# Designing an antibody Fv against a YCII-related protein

The target is a bacterial YCII-related domain-containing protein, and the sequence shown may be just one domain of it.

Target sequence: MFIIDLKYIVPLEQLDEHMAAHVKYLDKYYKADVFIMSGRKVPRTGGIILAQADSKEILEKIIADDPFHQHKLAKFTITEFIASQSHPDLKGLIR

The site consists mostly of helices, with neighboring loops and a little strand, and it mixes charged and hydrophobic side chains. The binder is an antibody Fv, numbered sequentially along each chain.

Starting design: VH: QVQLVQSGAEVKKPGSSVKVSCKASGYNITDDFIHWVRQAPGQGLEWIGWILLEHGLTEYNEKFKGKATITADESTNTAYMELSSLRSEDTAVYYCARGDWETWLDYWGQGTLVTVSS VL: DIQMTQSPSTLSASVGDRVTITCRSSQSYPSSNGYNNLEWYQQKPGKAPKLLIYKVSNLQSGVPARFSGSGSGTEFTLTISSLQPDDFATYYCFQASRRGRTFGQGTKVEVK

All structures and effects here come from computation, not from experiment. Each design is made from and compared with the parent, the best design so far.

## CDR-H2 and the target helices

Heavy-chain H55 hydrogen-bonds to target Y29 and D65 and packs against Y29, K61 and I62. How does H55V affect binding strength?

Result: Predicted binding strength increases, and this design becomes the parent. Valine gives up both hydrogen bonds but keeps the packing, while heavy-chain L57 gains contact with target I58. The spot seems to favor a compact hydrophobic group.

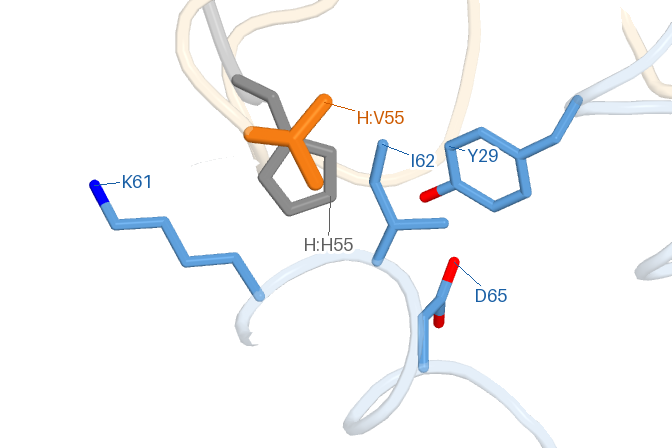
Heavy-chain H55V with target Y29, K61, I62 and D65; in the close-ups, the old side chain is gray, the new one orange and target residues blue. Throughout, dashed lines are the polar contacts of just the one model drawn; the text goes by what most predictions agree on, which may be fewer bonds.

Heavy-chain V55 now rests against target Y29, K61 and I62. If V55T were made, would you call the binder stronger or weaker?

Result: Weaker, by prediction. Threonine keeps only the Y29 contact. It resembles valine in shape, so its hydroxyl probably suits this patch less well than a methyl.

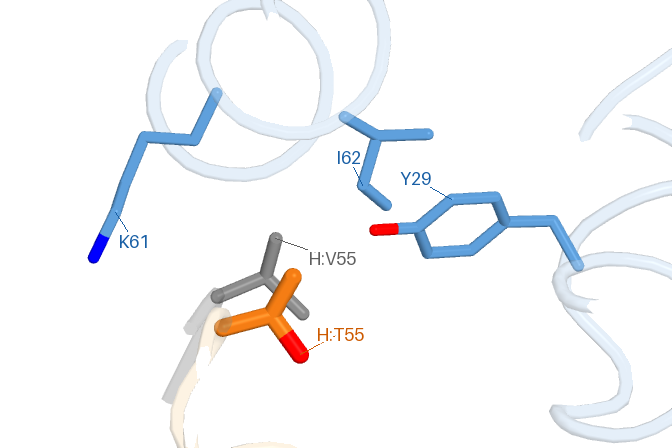
Heavy-chain V55T with target Y29, K61 and I62.

## CDR-L3, CDR-H2 and their neighbors

Light-chain R98 forms a salt bridge with target D33 and packs against D33 and L93, but lies near the positive R95. Might R98S bind more poorly?

Result: No; predicted binding is similar, and the parent stays. Serine only grazes D33 and L93. Relief from R95 repulsion may offset the lost salt bridge.

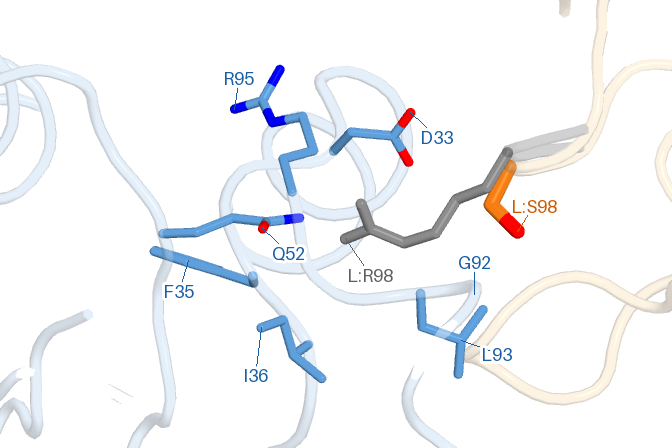
Light-chain R98S with target residues including D33, L93 and R95.

Heavy-chain L57 leans on target I58. Would you expect L57Y to help the binder engage?

Result: No, it is predicted to hinder engagement. Tyrosine touches target V34, D54 and I58 and hydrogen-bonds to the D54 backbone. These added contacts do not explain the decline.

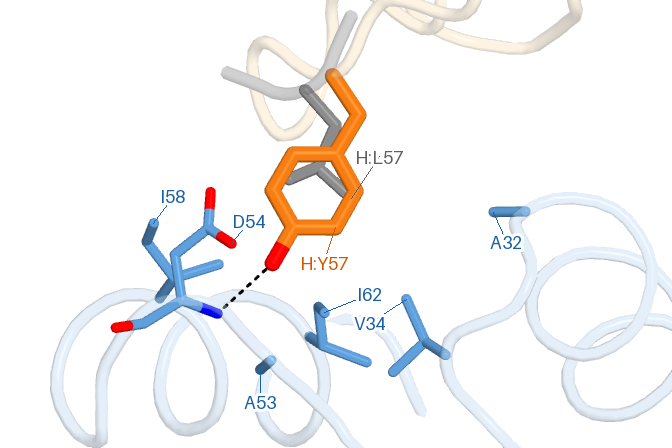
Heavy-chain L57Y with target residues including V34, D54 and I58.

Heavy-chain E59 sits near the like-charged target D33, the salt-bridge partner of light-chain R98. Does heavy-chain E59D with light-chain R98Y lose or gain affinity?

Result: Neither, in the model, so the parent stays. Heavy-chain D59 remains near D33, light-chain Y98 packs against target G92 and L93, and light-chain R101 gains a hydrogen bond to the target K31 backbone. Again the salt bridge looks dispensable.

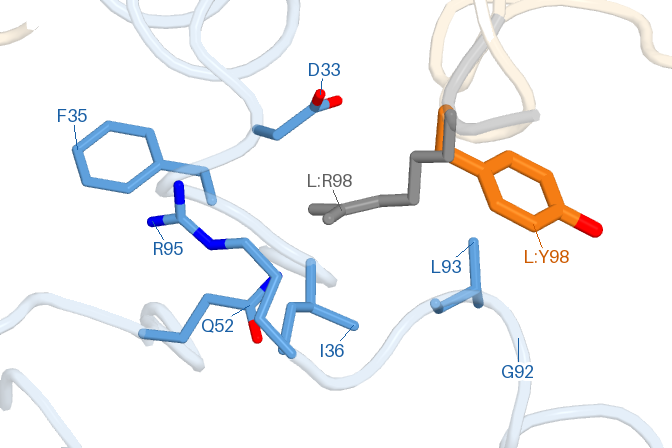
Light-chain R98Y with target residues including D33, G92 and L93.

Heavy-chain T103 makes a backbone hydrogen bond to target K31, and light-chain R98 pairs with target D33. What is the impact of heavy-chain T103S with light-chain R98E?

Result: Computed binding strength decreases. Serine keeps the backbone bond, and light-chain R101 gains one to K31. Glutamate still touches D33 and L93 but puts negative charge beside D33. Repulsion is a plausible cause, though neither mutation is tested alone.

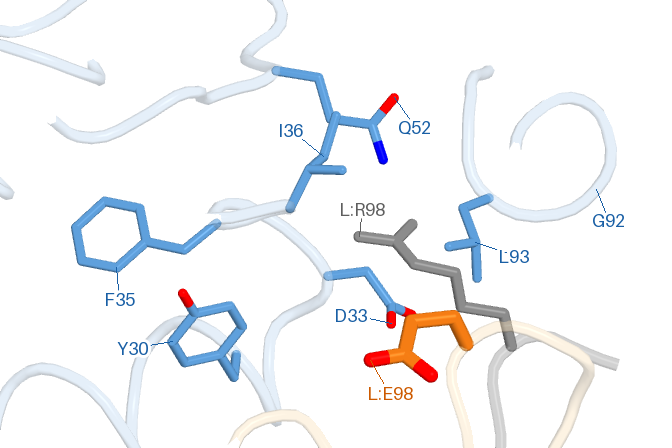
Light-chain R98E with target residues including D33 and L93.

Heavy-chain V55 contacts target Y29, K61 and I62, while heavy-chain W104 lies against target K31. Would V55W with W104S make a stronger or weaker binder?

Result: Much weaker, by prediction, with no reliable bound arrangement. Crowding at the first position or lost packing at the second could be responsible.

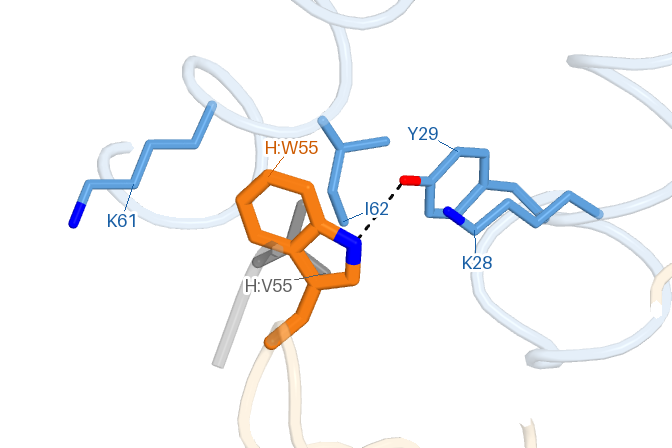
Heavy-chain V55W with target K28, Y29, K61 and I62.

## CDR-L1 and the heavy-chain loops

Light-chain S32 touches target Y30. Might S32R bind more poorly?

Result: No; binding is expected to be similar, and the parent stays. Arginine keeps the Y30 contact and adds a salt bridge to target D27. The cost of desolvating and ordering it may cancel the benefit.

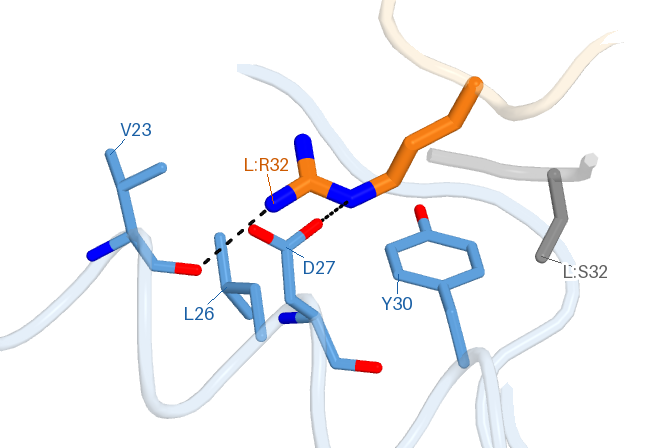
Light-chain S32R with target V23, L26, D27 and Y30, the old binder laid onto the new pose.

Heavy-chain F33 covers target K28, K31 and A32, and heavy-chain L57 touches I58. Light-chain S32 meets target Y30, while light-chain Y29 has no steady contact. Would you expect heavy-chain F33I and L57Y with light-chain Y29L and S32N to help?

Result: No, modelled engagement suffers. Isoleucine loses K28, tyrosine repeats its earlier contacts, and neither new light-chain residue holds the target. Heavy-chain V55 loses target Y29, and heavy-chain D32 pairs with target K31 but approaches the like-charged D27. L57Y is unfavorable alone and may contribute here.

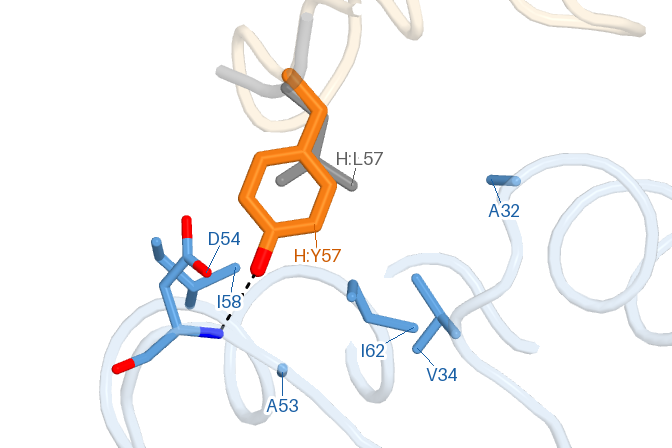
Heavy-chain L57Y with target residues including V34, D54 and I58.

Heavy-chain F33 and W104 both pack against target K31, heavy-chain D100 bonds to it through the backbone, and light-chain R98 pairs with target D33. Does heavy-chain F33H, D100N and W104I with light-chain R98Y lose or gain affinity?

Result: It loses a great deal of predicted affinity, and the model cannot place it with confidence. Replacing both aromatics around K31 may remove important support, but no single mutation can be blamed.

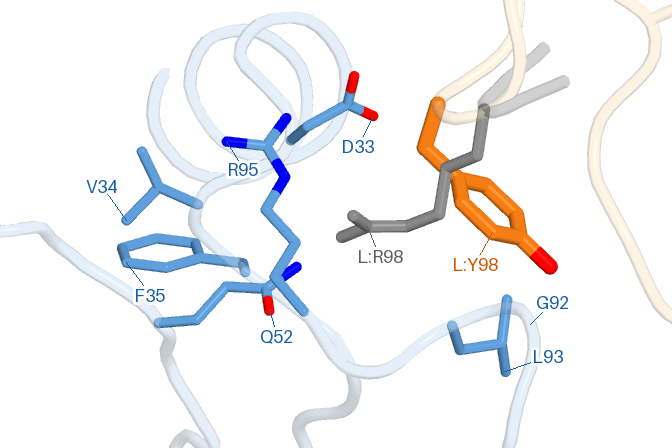
Light-chain R98Y with target residues including D33, L93 and R95, the variant laid onto the parent's pose.

Heavy-chain E54 forms a salt bridge with target K28 but lies near the negative D65. How does E54K affect binding strength?

Result: Predicted binding strength increases, making this the parent. Lysine packs against D65 and forms a salt bridge with it. Turning that repulsion into attraction apparently outweighs losing K28.

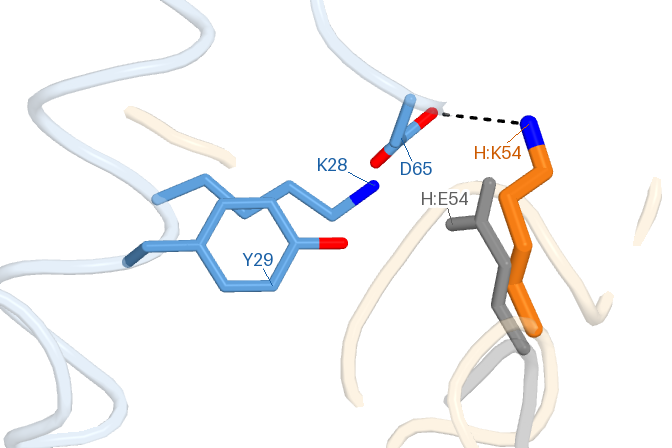
Heavy-chain E54K with target K28, Y29 and D65.

Heavy-chain F33 covers target K28, K31 and A32; heavy-chain V55 meets Y29, K61 and I62; and heavy-chain D100 makes a backbone bond to K31. Light-chain Y35 just brushes target D27. Would heavy-chain F33N, V55L and D100R with light-chain Y35E be stronger or weaker?

Result: Far weaker in the prediction, with no dependable complex. Lost aromatic packing or new charges near like-charged target residues might contribute, but the causes cannot be separated.

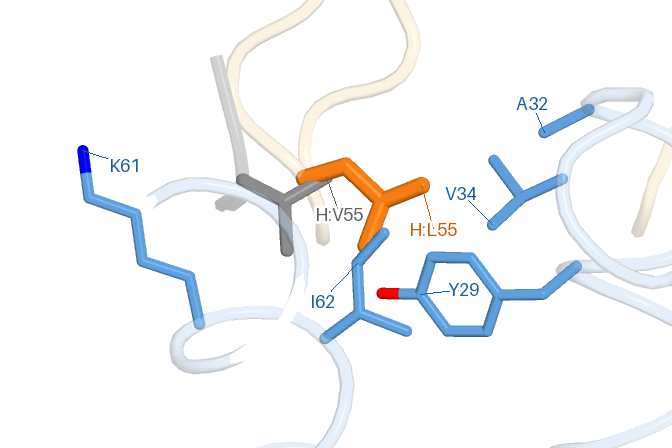
Heavy-chain V55L with target residues including Y29, K61 and I62, the variant laid onto the parent's pose.

Heavy-chain I34 has no steady target contact, and light-chain N33 touches target Y30. Might heavy-chain I34T with light-chain N33R bind more poorly?

Result: No; it is predicted to bind better and becomes the parent. Arginine packs against target D27 and forms a salt bridge, while threonine stays off the target. The new pairing may help, though an indirect effect of I34T cannot be excluded.

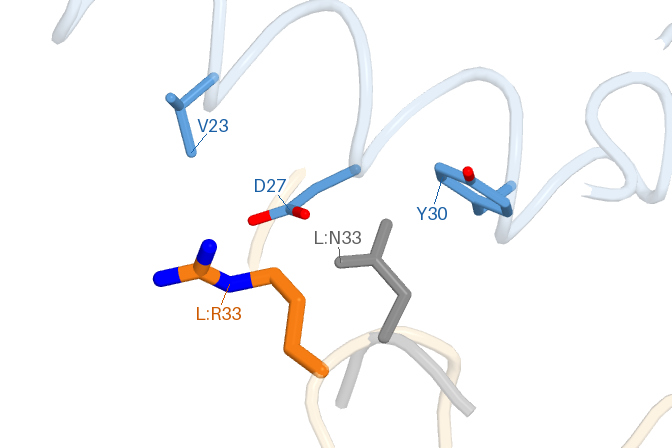
Light-chain N33R with target V23, D27 and Y30.

Heavy-chain V55 still sits against target Y29, K61 and I62. Would you expect V55Y to help engagement?

Result: No, it is predicted to hinder it severely. Tyrosine keeps the packing and hydrogen-bonds to Y29 and D65, and light-chain R33 reaches target V23. However, heavy-chain F33, L52 and L57 lose target K28, Y29 and I58, respectively. The large ring probably displaces its neighbors.

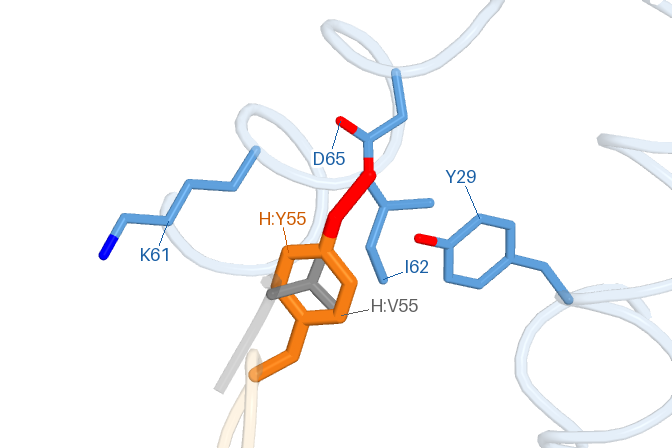
Heavy-chain V55Y with target Y29, K61, I62 and D65.

## CDR-H3 and the light-chain loops

Heavy-chain L57 and W104 touch target I58 and K31, respectively. Light-chain R98 meets target D33 and L93, while light-chain Y29 has no steady partner. Does heavy-chain L57F and W104Y with light-chain Y29V and R98Q lose or gain affinity?

Result: Predicted affinity falls sharply. Phenylalanine trades I58 for target A32 and V34, tyrosine keeps K31, glutamine keeps only L93, and valine stays clear. Light-chain S32 loses target Y30. Losses in packing may outweigh new backbone bonds to K31 and a salt bridge from heavy-chain E59 to target R95, but no mutation is isolated.

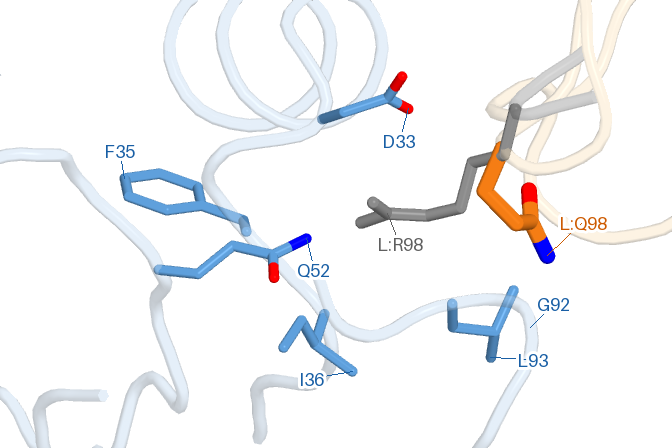
Light-chain R98Q with target residues including D33 and L93.

Heavy-chain N28 has no steady contact, heavy-chain D100 makes a backbone bond to target K31, and heavy-chain W101 packs against target K24. Light-chain R101 skims target K31 and D33. What is the impact of heavy-chain N28S, D100G and W101F with light-chain R101K?

Result: Computed binding strength increases, and this becomes the parent. Glycine keeps the backbone bond, phenylalanine spans target V23, K24 and D27, and neither new serine nor lysine makes steady contact. Heavy-chain E102 gains a backbone bond to D27. Light-chain S32 leaves target Y30 and bonds to the I36 backbone, while light-chain R33 picks up Y30. CDR-H3 may sit better, though the credit belongs to the set.

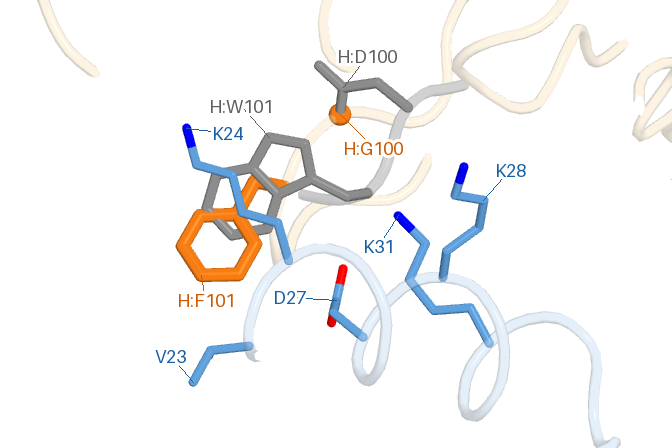
Heavy-chain W101F and D100G with target V23, K24, D27, K28 and K31.

Light-chain R33 packs against target D27 and Y30 and forms a salt bridge with D27. Would R33W be stronger or weaker?

Result: Neither; the prediction is comparable, and the parent stays. Tryptophan contacts target V23, L26 and D27 and hydrogen-bonds to D27, while light-chain S32 loses its bond to target I36. New packing may compensate for the lost interactions.

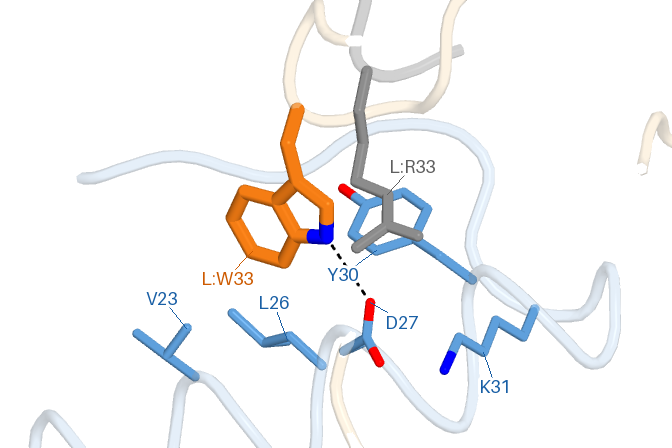
Light-chain R33W with target V23, L26, D27, Y30 and K31.

## What the target wants

The best design carries heavy-chain N28S, I34T, E54K, H55V, D100G and W101F with light-chain N33R and R101K. It is predicted to bind far better than the start, with a confidently modelled interface.

Final design: VH: QVQLVQSGAEVKKPGSSVKVSCKASGYSITDDFTHWVRQAPGQGLEWIGWILLKVGLTEYNEKFKGKATITADESTNTAYMELSSLRSEDTAVYYCARGGFETWLDYWGQGTLVTVSS VL: DIQMTQSPSTLSASVGDRVTITCRSSQSYPSSRGYNNLEWYQQKPGKAPKLLIYKVSNLQSGVPARFSGSGSGTEFTLTISSLQPDDFATYYCFQASRRGKTFGQGTKVEVK

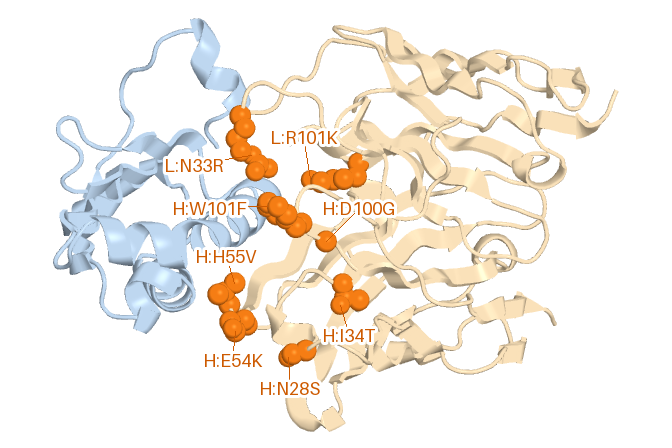
The whole final complex, with the target pale blue, the binder pale orange and side chains that differ from the start as orange spheres.

In CDR-H2, the predictions favor a compact hydrophobic side chain at heavy-chain 55 against target Y29, K61 and I62, leucine at heavy-chain 57 against I58, and a positive charge at heavy-chain 54 beside D65.

Around target K28, K31 and A32, they favor retaining heavy-chain F33 and W104, although these are replaced only in combinations. Heavy-chain G100, E102 and T103 supply backbone bonds to target K31 and D27, with heavy-chain F101 covering V23 and K24. Light-chain 33 accepts arginine or tryptophan against target D27, and light-chain 98 tolerates losing its salt bridge.

The predictions disfavor threonine or bulky aromatics at heavy-chain 55, tyrosine at heavy-chain 57 and, less certainly, negative charge at light-chain 98. An added hydrogen bond or salt bridge is no guarantee of a computed gain, especially when neighboring packing is lost.